Client: The target is a bacterial carboxymuconolactone decarboxylase-like domain-containing protein: MQRFTEAVEAQGLERSLVELVKIRASQVNGCAYCIDMHVLDAEAYGESHQRMHALAAWRETPFFTARERAALAYAEAATRLDHDEIDATLAVAQDHFTEDELVRLAWVVAMINTWNRVAISARATPGHHTPRARS

The starting nanobody, numbered sequentially along the chain, is: QVQLQESGGGLVQAGGSLRLSCAASGITGKVVLLAWYRQTPGKQRERIAIITHRDLTRYVDSVKGRFTISRDDAKNTMYLQMNSLIPEDTAVYYCNLHEEDRGWLNSFWGRGTQVTVSS

The predicted pose of the binder on its target:
């Protein structure tokens, strides 16, 4: 009952999309610690190795939906903080996301960018992350 | 290839109005964002107005309420209505277009048109 209610009330972005966005932003920033963590989390959630390995070249692949591609494009622009590309990628994303979902996506990208900077500055070593079990 | 041509610039007295046009040709992808920029000598180009394919607009504070961006998809043309012009609006005005295809975002620029506002 409680778990079902929590799942229904989780009206944010789908978890697979969030992990793809986190991996891609971490690749753009060169954060090995965050790449290791979010690849392992995505795998535990059921993400394919094919999609994860192709993520750095996602534009050249047919492996991602239009919604995923819009989120990835925004994540790259926002990570680079390219103001003009941010507006253009958000214009594309408006075709695939509600206004509430776009706010959530912006926060996901901001949060992962924060962790990228902390992990890089702390010189965090990858290879020690254990994903939480899916319930 | 996308080509953009601005027109409608010129000399105008302070307080006057101008309407700039930007005609686009060679569009092969989806136009998602159009913008006007301006540049004074020795300064970086400033983006002053945008309009998206969903008709969402934004303006910098210095032109808000005086300038209006619009588009006409049937003519592949974007406009900038510039009212209540002041000498500080003197600049070369550029149109800019973003085209999207499967996640590739391409940006194209016009050659610019001079606007001169005399006091």
């Amino acid at each position: 009952m409680q778990r079902f209610t929590e799942a229904v009330e989780a009206q944010g972005l789908e978890r697979s999309l969030v992990e793809l966005v986190k991996i891609r932003a971490s690749q753009v920033n060169g954060c090995a610690y965050c790449i290791d963590m979010h690849v392992l989390d995505a795998e535990a959630y059921g993400e394919s190795h094919q999609r994860m390995h192709a993520l750095a070249a996602w534009r050249e692949t047919p492996f991602f939906t239009a919604r995923e591609r819009a989120a990835l494009a925004y994540a790259e622009a926002a990570t680079r903080l390219d103001h003009d590309e941010i507006d253009a990628t958000l214009a594309v994303a408006q075709d695939h996301f509600t206004e509430d979902e776009l706010v959530r996506l912006a926060w996901v990208v901001a949060m992962i960018n924060t962790w990228n900077r902390v992990a890089i500055s702390a010189r965090a070593t990858p290879g020690h992350h254990t994903p939480r079990a899916r319930s | 290839q996308v080509q953009l041509q601005e027109s409608g610039g010129g000399l105008v007295q302070a307080g006057g109005s101008l309407r700039l046009s930007c005609a686009a040709s060679g569009i092969t992808g989806k136009v998602v964002l159009l913008a006007w920029y301006r540049q004074t000598p020795g300064k970086q180009r400033e983006r002053i107005a945008i309009i998206t394919h969903r008709d969402l607009t934004r303006y910098v504070d210095s032109v808000k309420g005086r300038f209006t961006i619009s588009r006409d998809d049937a003519k592949n043309t974007m406009y900038l209505q510039m009212n209540s012009l002041i000498p500080e609006d003197t600049a070369v005005y550029y149109c800019n277009l973003h085209e999207e295809d499967r996640g590739w975002l391409n940006s194209f620029w016009g050659r610019g048109t001079q606007v001169t506002v005399s006091s």

Consultant: Every structure here, and every gain, loss or tie in binding, is computed rather than measured.

Client: Could R54T, R102Y and L105R give the binder a tighter hold on the target?

Consultant: No, the predicted hold is far looser, with no reliable pose. In the starting binder, Arg54 pairs with target Asp95, Arg102 hydrogen-bonds through backbone to target Arg69, and Leu105 rests on target Glu85 and Ala88. Any of the swaps could be responsible. The start remains our template, the best design so far.

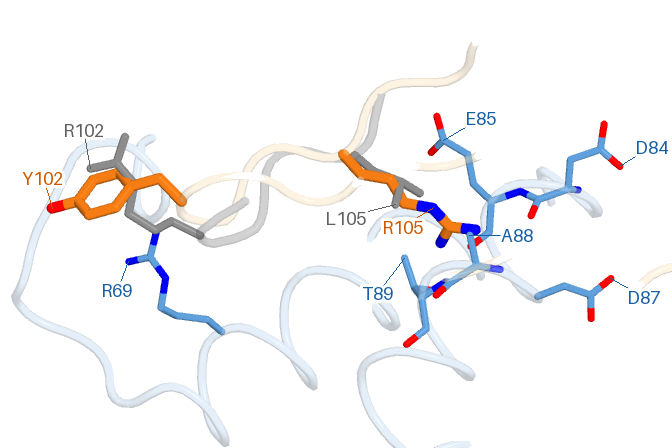
L105R and R102Y overlaid on the template's pose near target Arg69, Glu85 and Ala88, with old side chains gray, new ones orange and target residues blue. The close-ups each come from a single predicted structure, whose polar contacts are dashed; the text goes by what most predictions agree on, which may be fewer bonds.

Client: Would L56K with W104Y strengthen the binder's grip?

Consultant: Yes, it strengthens predicted binding. In CDR2, Leu56 only grazes target Gln94, whereas lysine forms a salt bridge with target Glu99. In CDR3, tyrosine keeps tryptophan's packing against the target's Arg59 and Glu60 loop and adds a hydrogen bond to Glu60. Either may help, and both enter the template.

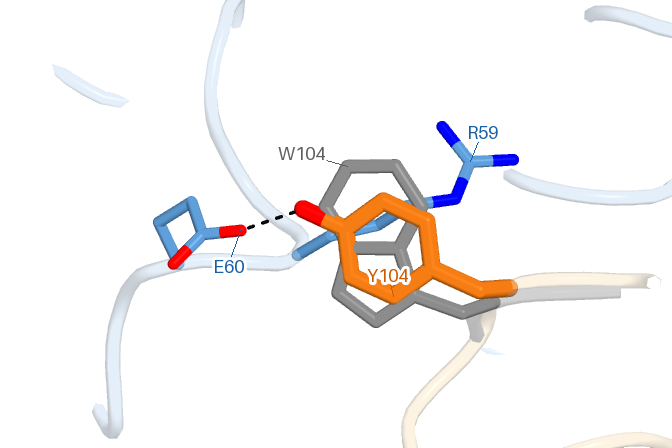
W104Y beside target Arg59 and Glu60.

Client: With E100G, is binding tightened or loosened?

Consultant: Greatly loosened, by the look of the prediction, and no dependable pose emerges. The binder's Glu100 lies against target Val92. Glycine removes that side chain and may also make CDR3 too flexible.

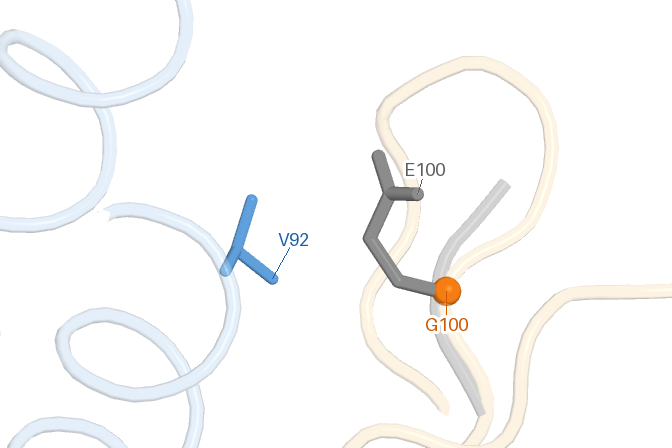
E100G overlaid on the template's pose near target Val92.

Client: Is T52S with H53E harmful or helpful to the complex?

Consultant: Very harmful in the model, which leaves the pose uncertain. Both original CDR2 residues touch target Ala91, and His53 hydrogen-bonds to target Asp95. Serine gives up a methyl group and glutamate may repel Asp95, but their effects can't be separated.

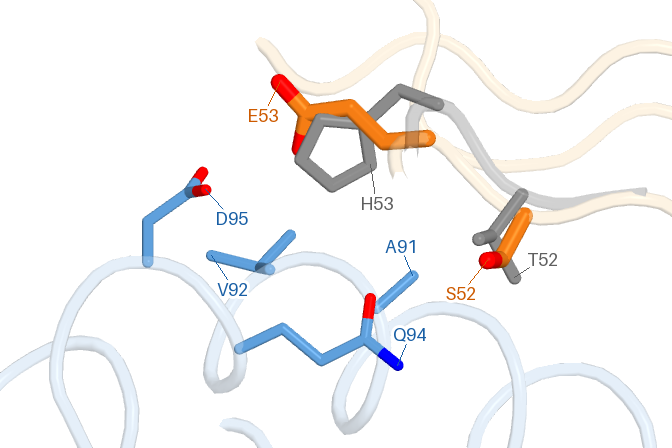
H53E and T52S overlaid on the template's pose near target Ala91 and Asp95.

Client: Could L33K, R54Y and Y104S tighten the hold?

Consultant: No, a much looser hold is expected, without a trustworthy pose. The mutant replaces Leu33, which packs against target Asp87, Arg54, which pairs with target Asp95, and Tyr104, which bonds to target Glu60. Disturbing such separate patches together may be too much.

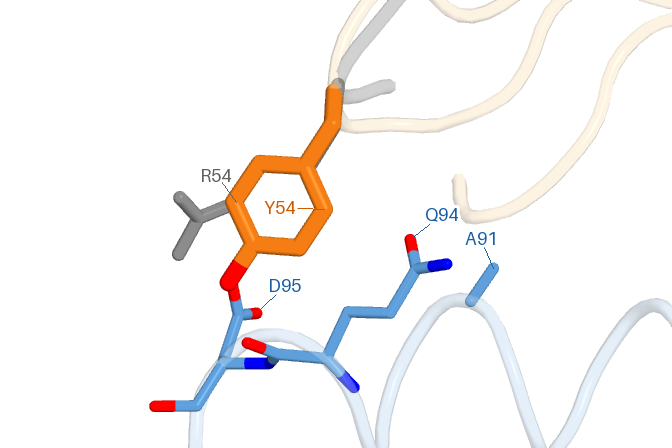
R54Y near target Ala91, Gln94 and Asp95.

Client: Would R54K, K56S and Y104K strengthen the grip?

Consultant: No, predicted binding stays roughly where it was. Lys54 preserves the salt bridge to target Asp95. Ser56 loses the one to target Glu99, and Lys104 leaves the target's Arg59 and Glu60 to brush its Arg69. New packing by binder Arg47 on target Asp84, and Leu105 on target Thr89, may compensate. The template stays.

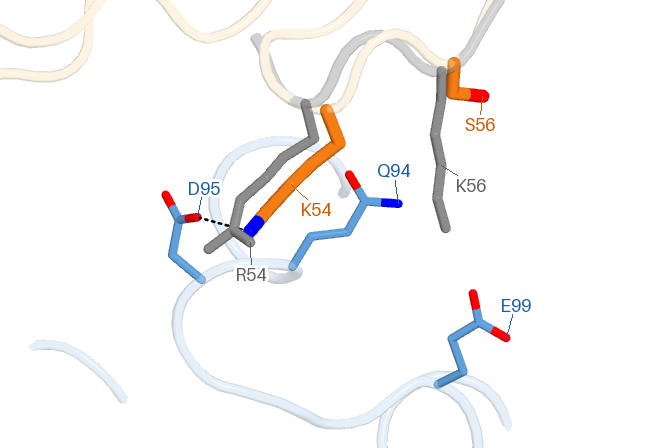
R54K and K56S near target Gln94, Asp95 and Glu99.

Client: Does I50R tighten or loosen binding?

Consultant: Seemingly neither, in the prediction. Arginine keeps this CDR2 position's packing against target Asp87 and adds a salt bridge. The binder's Arg47 and Arg58 already pair with that aspartate, so more positive charge may add little. We keep isoleucine.

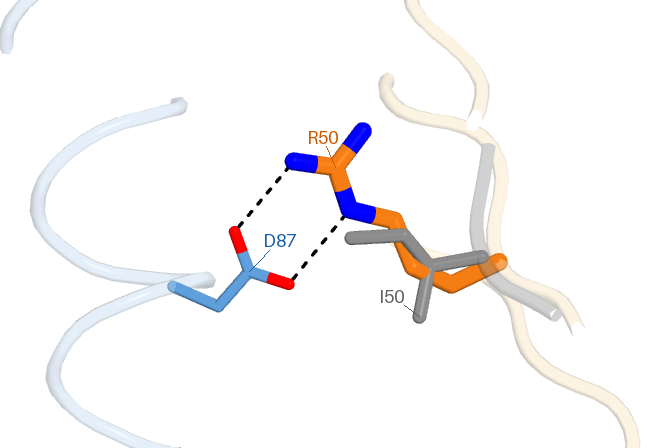
I50R beside target Asp87.

Client: Is K30R harmful or helpful?

Consultant: Neither; it is computed to be roughly neutral. Lysine and arginine both form a salt bridge from CDR1 to target Asp95, so either positive side chain seems to serve. The template is unchanged.

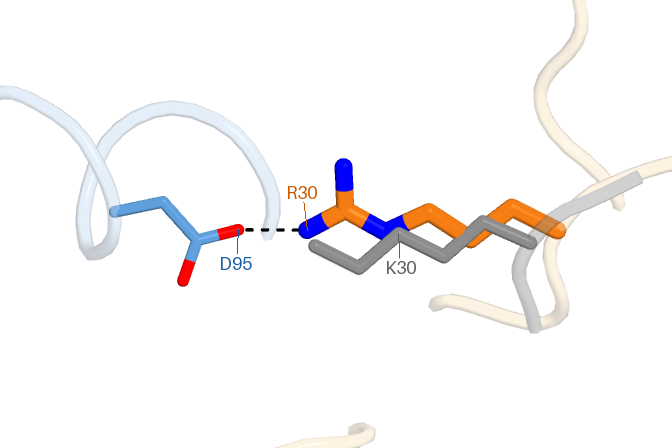
K30R beside target Asp95.

Client: Could T52L give a tighter hold?

Consultant: No, the modelled hold is far looser, with no convincing pose. The binder's Thr52 sits against Ala91 on a target helix. Leucine is larger and lacks a hydroxyl, so I infer that this spot needs something close to threonine's shape or polarity.

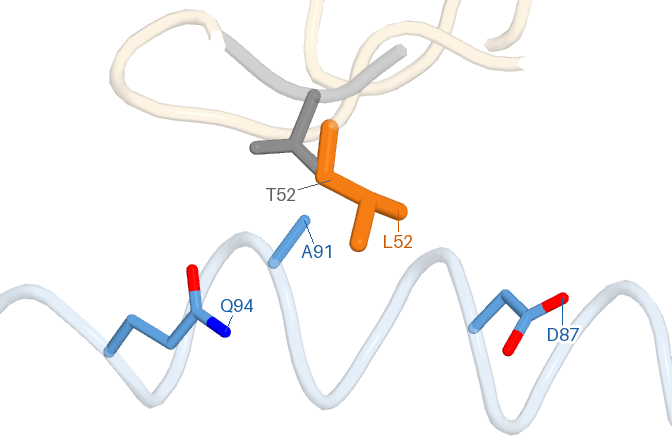
T52L near target Asp87, Ala91 and Gln94.

Client: Would I50Y strengthen the grip?

Consultant: No, it sharply weakens the predicted grip, and the pose becomes unreliable. The binder's Ile50 packs against target Asp87. Since long, flexible arginine is tolerated there, the trouble may be tyrosine's rigid ring rather than length.

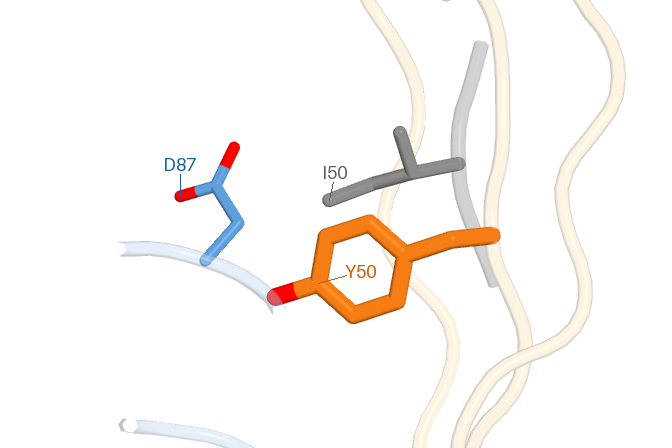
I50Y near target Asp87.

Client: With H98Y, is binding tightened or loosened?

Consultant: Tightened, going by the model. His98 in CDR3 touches target Ala88, and tyrosine keeps that contact while reaching target Asp84. The larger ring probably covers more of the helix surface. As the only swap, it earns the credit and joins the template.

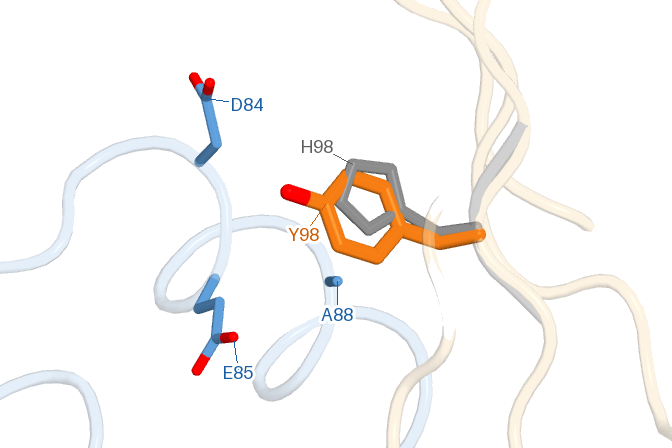
H98Y beside target Asp84, Glu85 and Ala88.

Client: Is V32Y with R58H harmful or helpful?

Consultant: Very harmful, as predicted here. Tyr32 in CDR1 still meets target Val92, but His58 in CDR2 trades arginine's salt bridge with target Asp87 for packing and a hydrogen bond to target Gln94. Binder Lys56, Glu100 and Leu105 also lose their respective contacts with target Glu99, Val92 and Glu85, suggesting that the binder shifts.

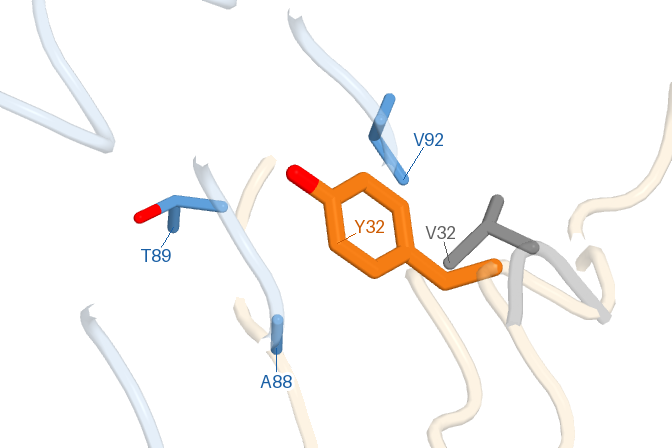
V32Y near target Ala88, Thr89 and Val92, with the template laid onto the mutant's pose.

Client: Could L33K, I50M and R54K tighten the hold?

Consultant: No, the computed hold is looser. Lys33 keeps leucine's packing on target Asp87 and Ala88 and gains a salt bridge to target Asp84. Met50 still touches Asp87, while Lys54 retains target Asp95 but lets go of Gln94. Burying a charge at binder position 33 may cost more than the bridge repays, though that swap isn't isolated.

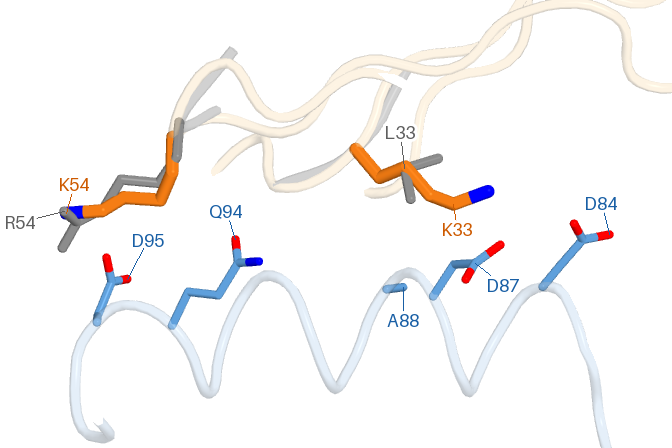
L33K and R54K near target Asp84, Asp87, Ala88, Gln94 and Asp95.

Client: Would V32I with G103F strengthen the grip?

Consultant: No, it weakens the expected grip. Ile32 adds target Ala91 to its Val92 contact. Phe103 packs on target Arg69, and its backbone hydrogen bond moves there from target Arg59. Binder Leu33 loses target Ala88, Leu105 slides from target Glu85 to Thr89 and Val92, and Tyr98 picks up Glu85. The extra bulk may reseat CDR3 less favorably.

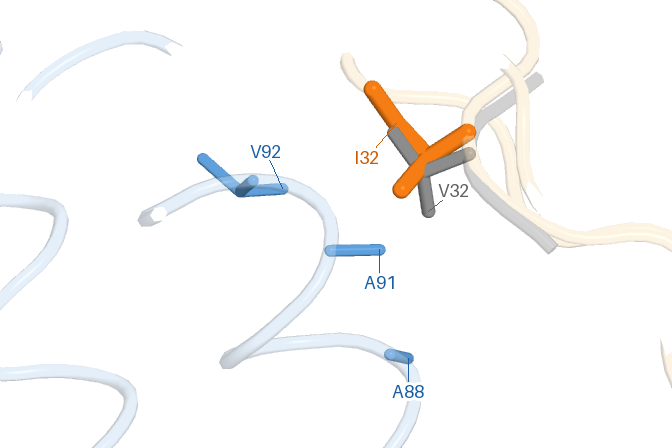
V32I beside target Ala88, Ala91 and Val92.

Client: Do I50L and R102K tighten or loosen binding?

Consultant: Apparently neither, in the model. Leu50 packs against target Asp87 as isoleucine does, and Lys102 keeps the backbone hydrogen bond to target Arg69. Similar chemistry preserves the contacts, and the template stands.

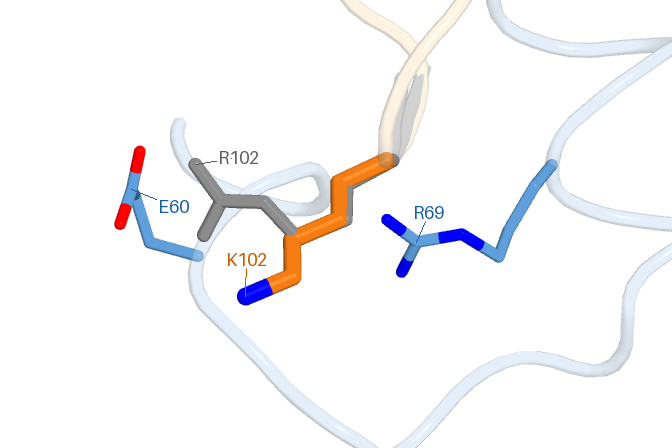
R102K near target Glu60 and Arg69.

Client: Are H53V, R102E and G103W harmful or helpful?

Consultant: The prediction says very harmful. Val53 loses histidine's contacts with target Ala91 and Asp95. Glu102 only skims target Arg69, while Trp103 makes its backbone bond to Arg69 instead of target Arg59. Binder Thr52 and Leu33 come away from target Ala91 and Ala88, respectively. Leu105 again slides toward target Thr89 and Val92, and Tyr98 bonds to target Glu85, but these gains evidently fall short.

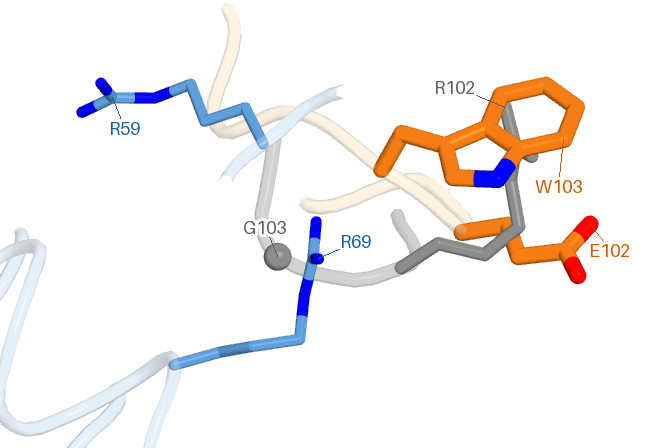
G103W and R102E near target Arg59 and Arg69, with the template laid onto the mutant's pose.

Client: Could T52S, G103Y and L105T give a tighter hold?

Consultant: No, a far looser one is predicted. Ser52 hardly reaches target Ala91. Tyr103 rests on target Glu60 but lacks glycine's backbone bond to target Arg59. Thr105 merely brushes target Ala88 and Val92, where leucine packs on Glu85 and Ala88. Thinner packing and a disturbed loop may both contribute.

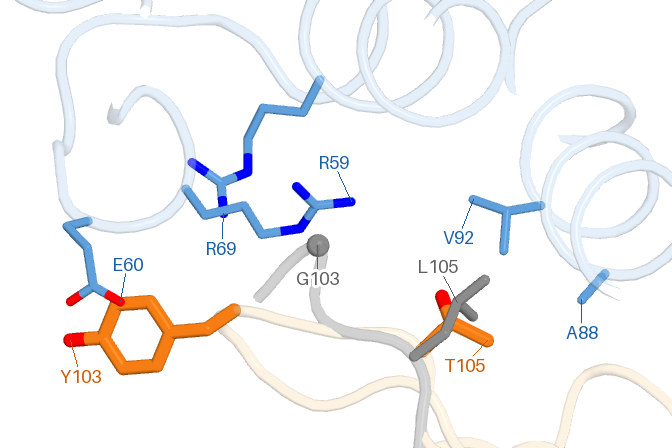
G103Y and L105T near target Arg59, Glu60, Ala88 and Val92, with the template laid onto the mutant's pose.

Client: Would K30R, T57I and L105F strengthen the grip?

Consultant: Yes, they strengthen modelled binding, and all are carried forward. Arg30 keeps the salt bridge to target Asp95, and position 57 in CDR2 has no stable target contact before or after. Phe105 extends leucine's packing on target Glu85 and Ala88 to Thr89 and Val92, while binder Tyr98 gains Glu85. A broad ring along the helix is the likeliest explanation, though an indirect effect of Ile57 remains possible.

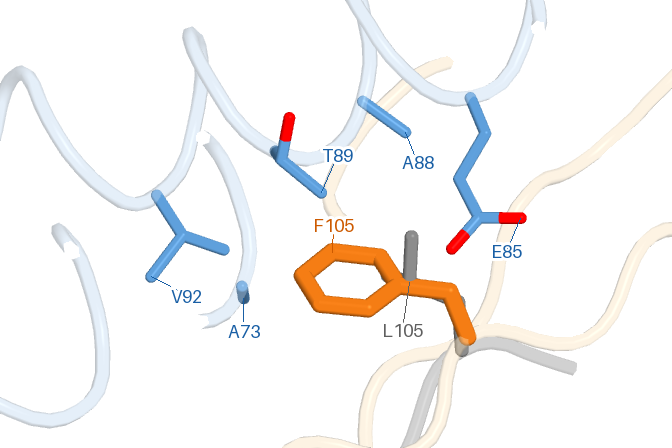
L105F near target Ala73, Glu85, Ala88, Thr89 and Val92.

Client: Which design is best overall?

Consultant: That mutant, carrying K30R, L56K, T57I, H98Y, W104Y and L105F. Its modelled interface is confident, and it is predicted to bind far better than the start: QVQLQESGGGLVQAGGSLRLSCAASGITGRVVLLAWYRQTPGKQRERIAIITHRDKIRYVDSVKGRFTISRDDAKNTMYLQMNSLIPEDTAVYYCNLYEEDRGYFNSFWGRGTQVTVSS

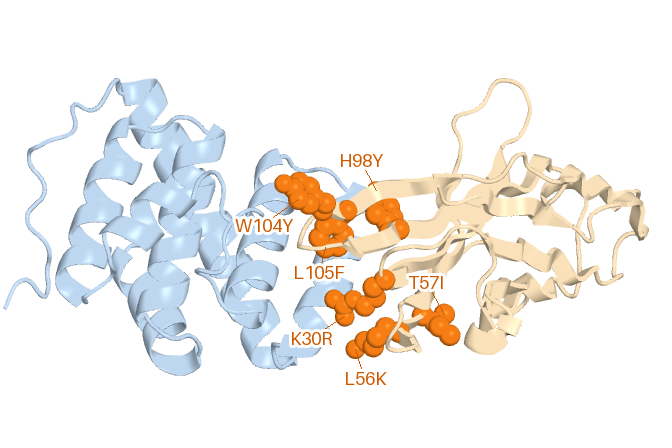
The final complex, with the target pale blue, the binder pale orange and side chains that differ from the start as orange spheres.

Client: What does this target want from a binder?

Consultant: The predictions favor positive side chains facing its acidic helical surface: binder Arg47 and Arg58 at target Asp87, Arg47 also at Asp84, and lysine or arginine at binder positions 30 and 54 for target Asp95. Binder Tyr37 and His53 add hydrogen bonds to Asp84 and Asp95, respectively. Binder Lys56 reaches target Glu99, though that bridge appears dispensable.

Around target Ala88, Ala91 and Val92, they favor close packing from binder Val32, Leu33, Thr52 and Glu100, with aromatic rings at 98 and probably 105. Against the target's Arg59 and Glu60 loop, they favor binder Gly103, with Tyr104 a suitable neighbor, while arginine or lysine at binder position 102 keeps a backbone bond to target Arg69.

They disfavor tyrosine at binder position 50, leucine at 52 and glycine at 100. Bulky rings at 103, lysine at 33, serine at 52, replacing His53 or Arg58, and losing the charge at 54 also look risky, though these appear only alongside other swaps. An extra salt bridge alone does not guarantee better predicted binding.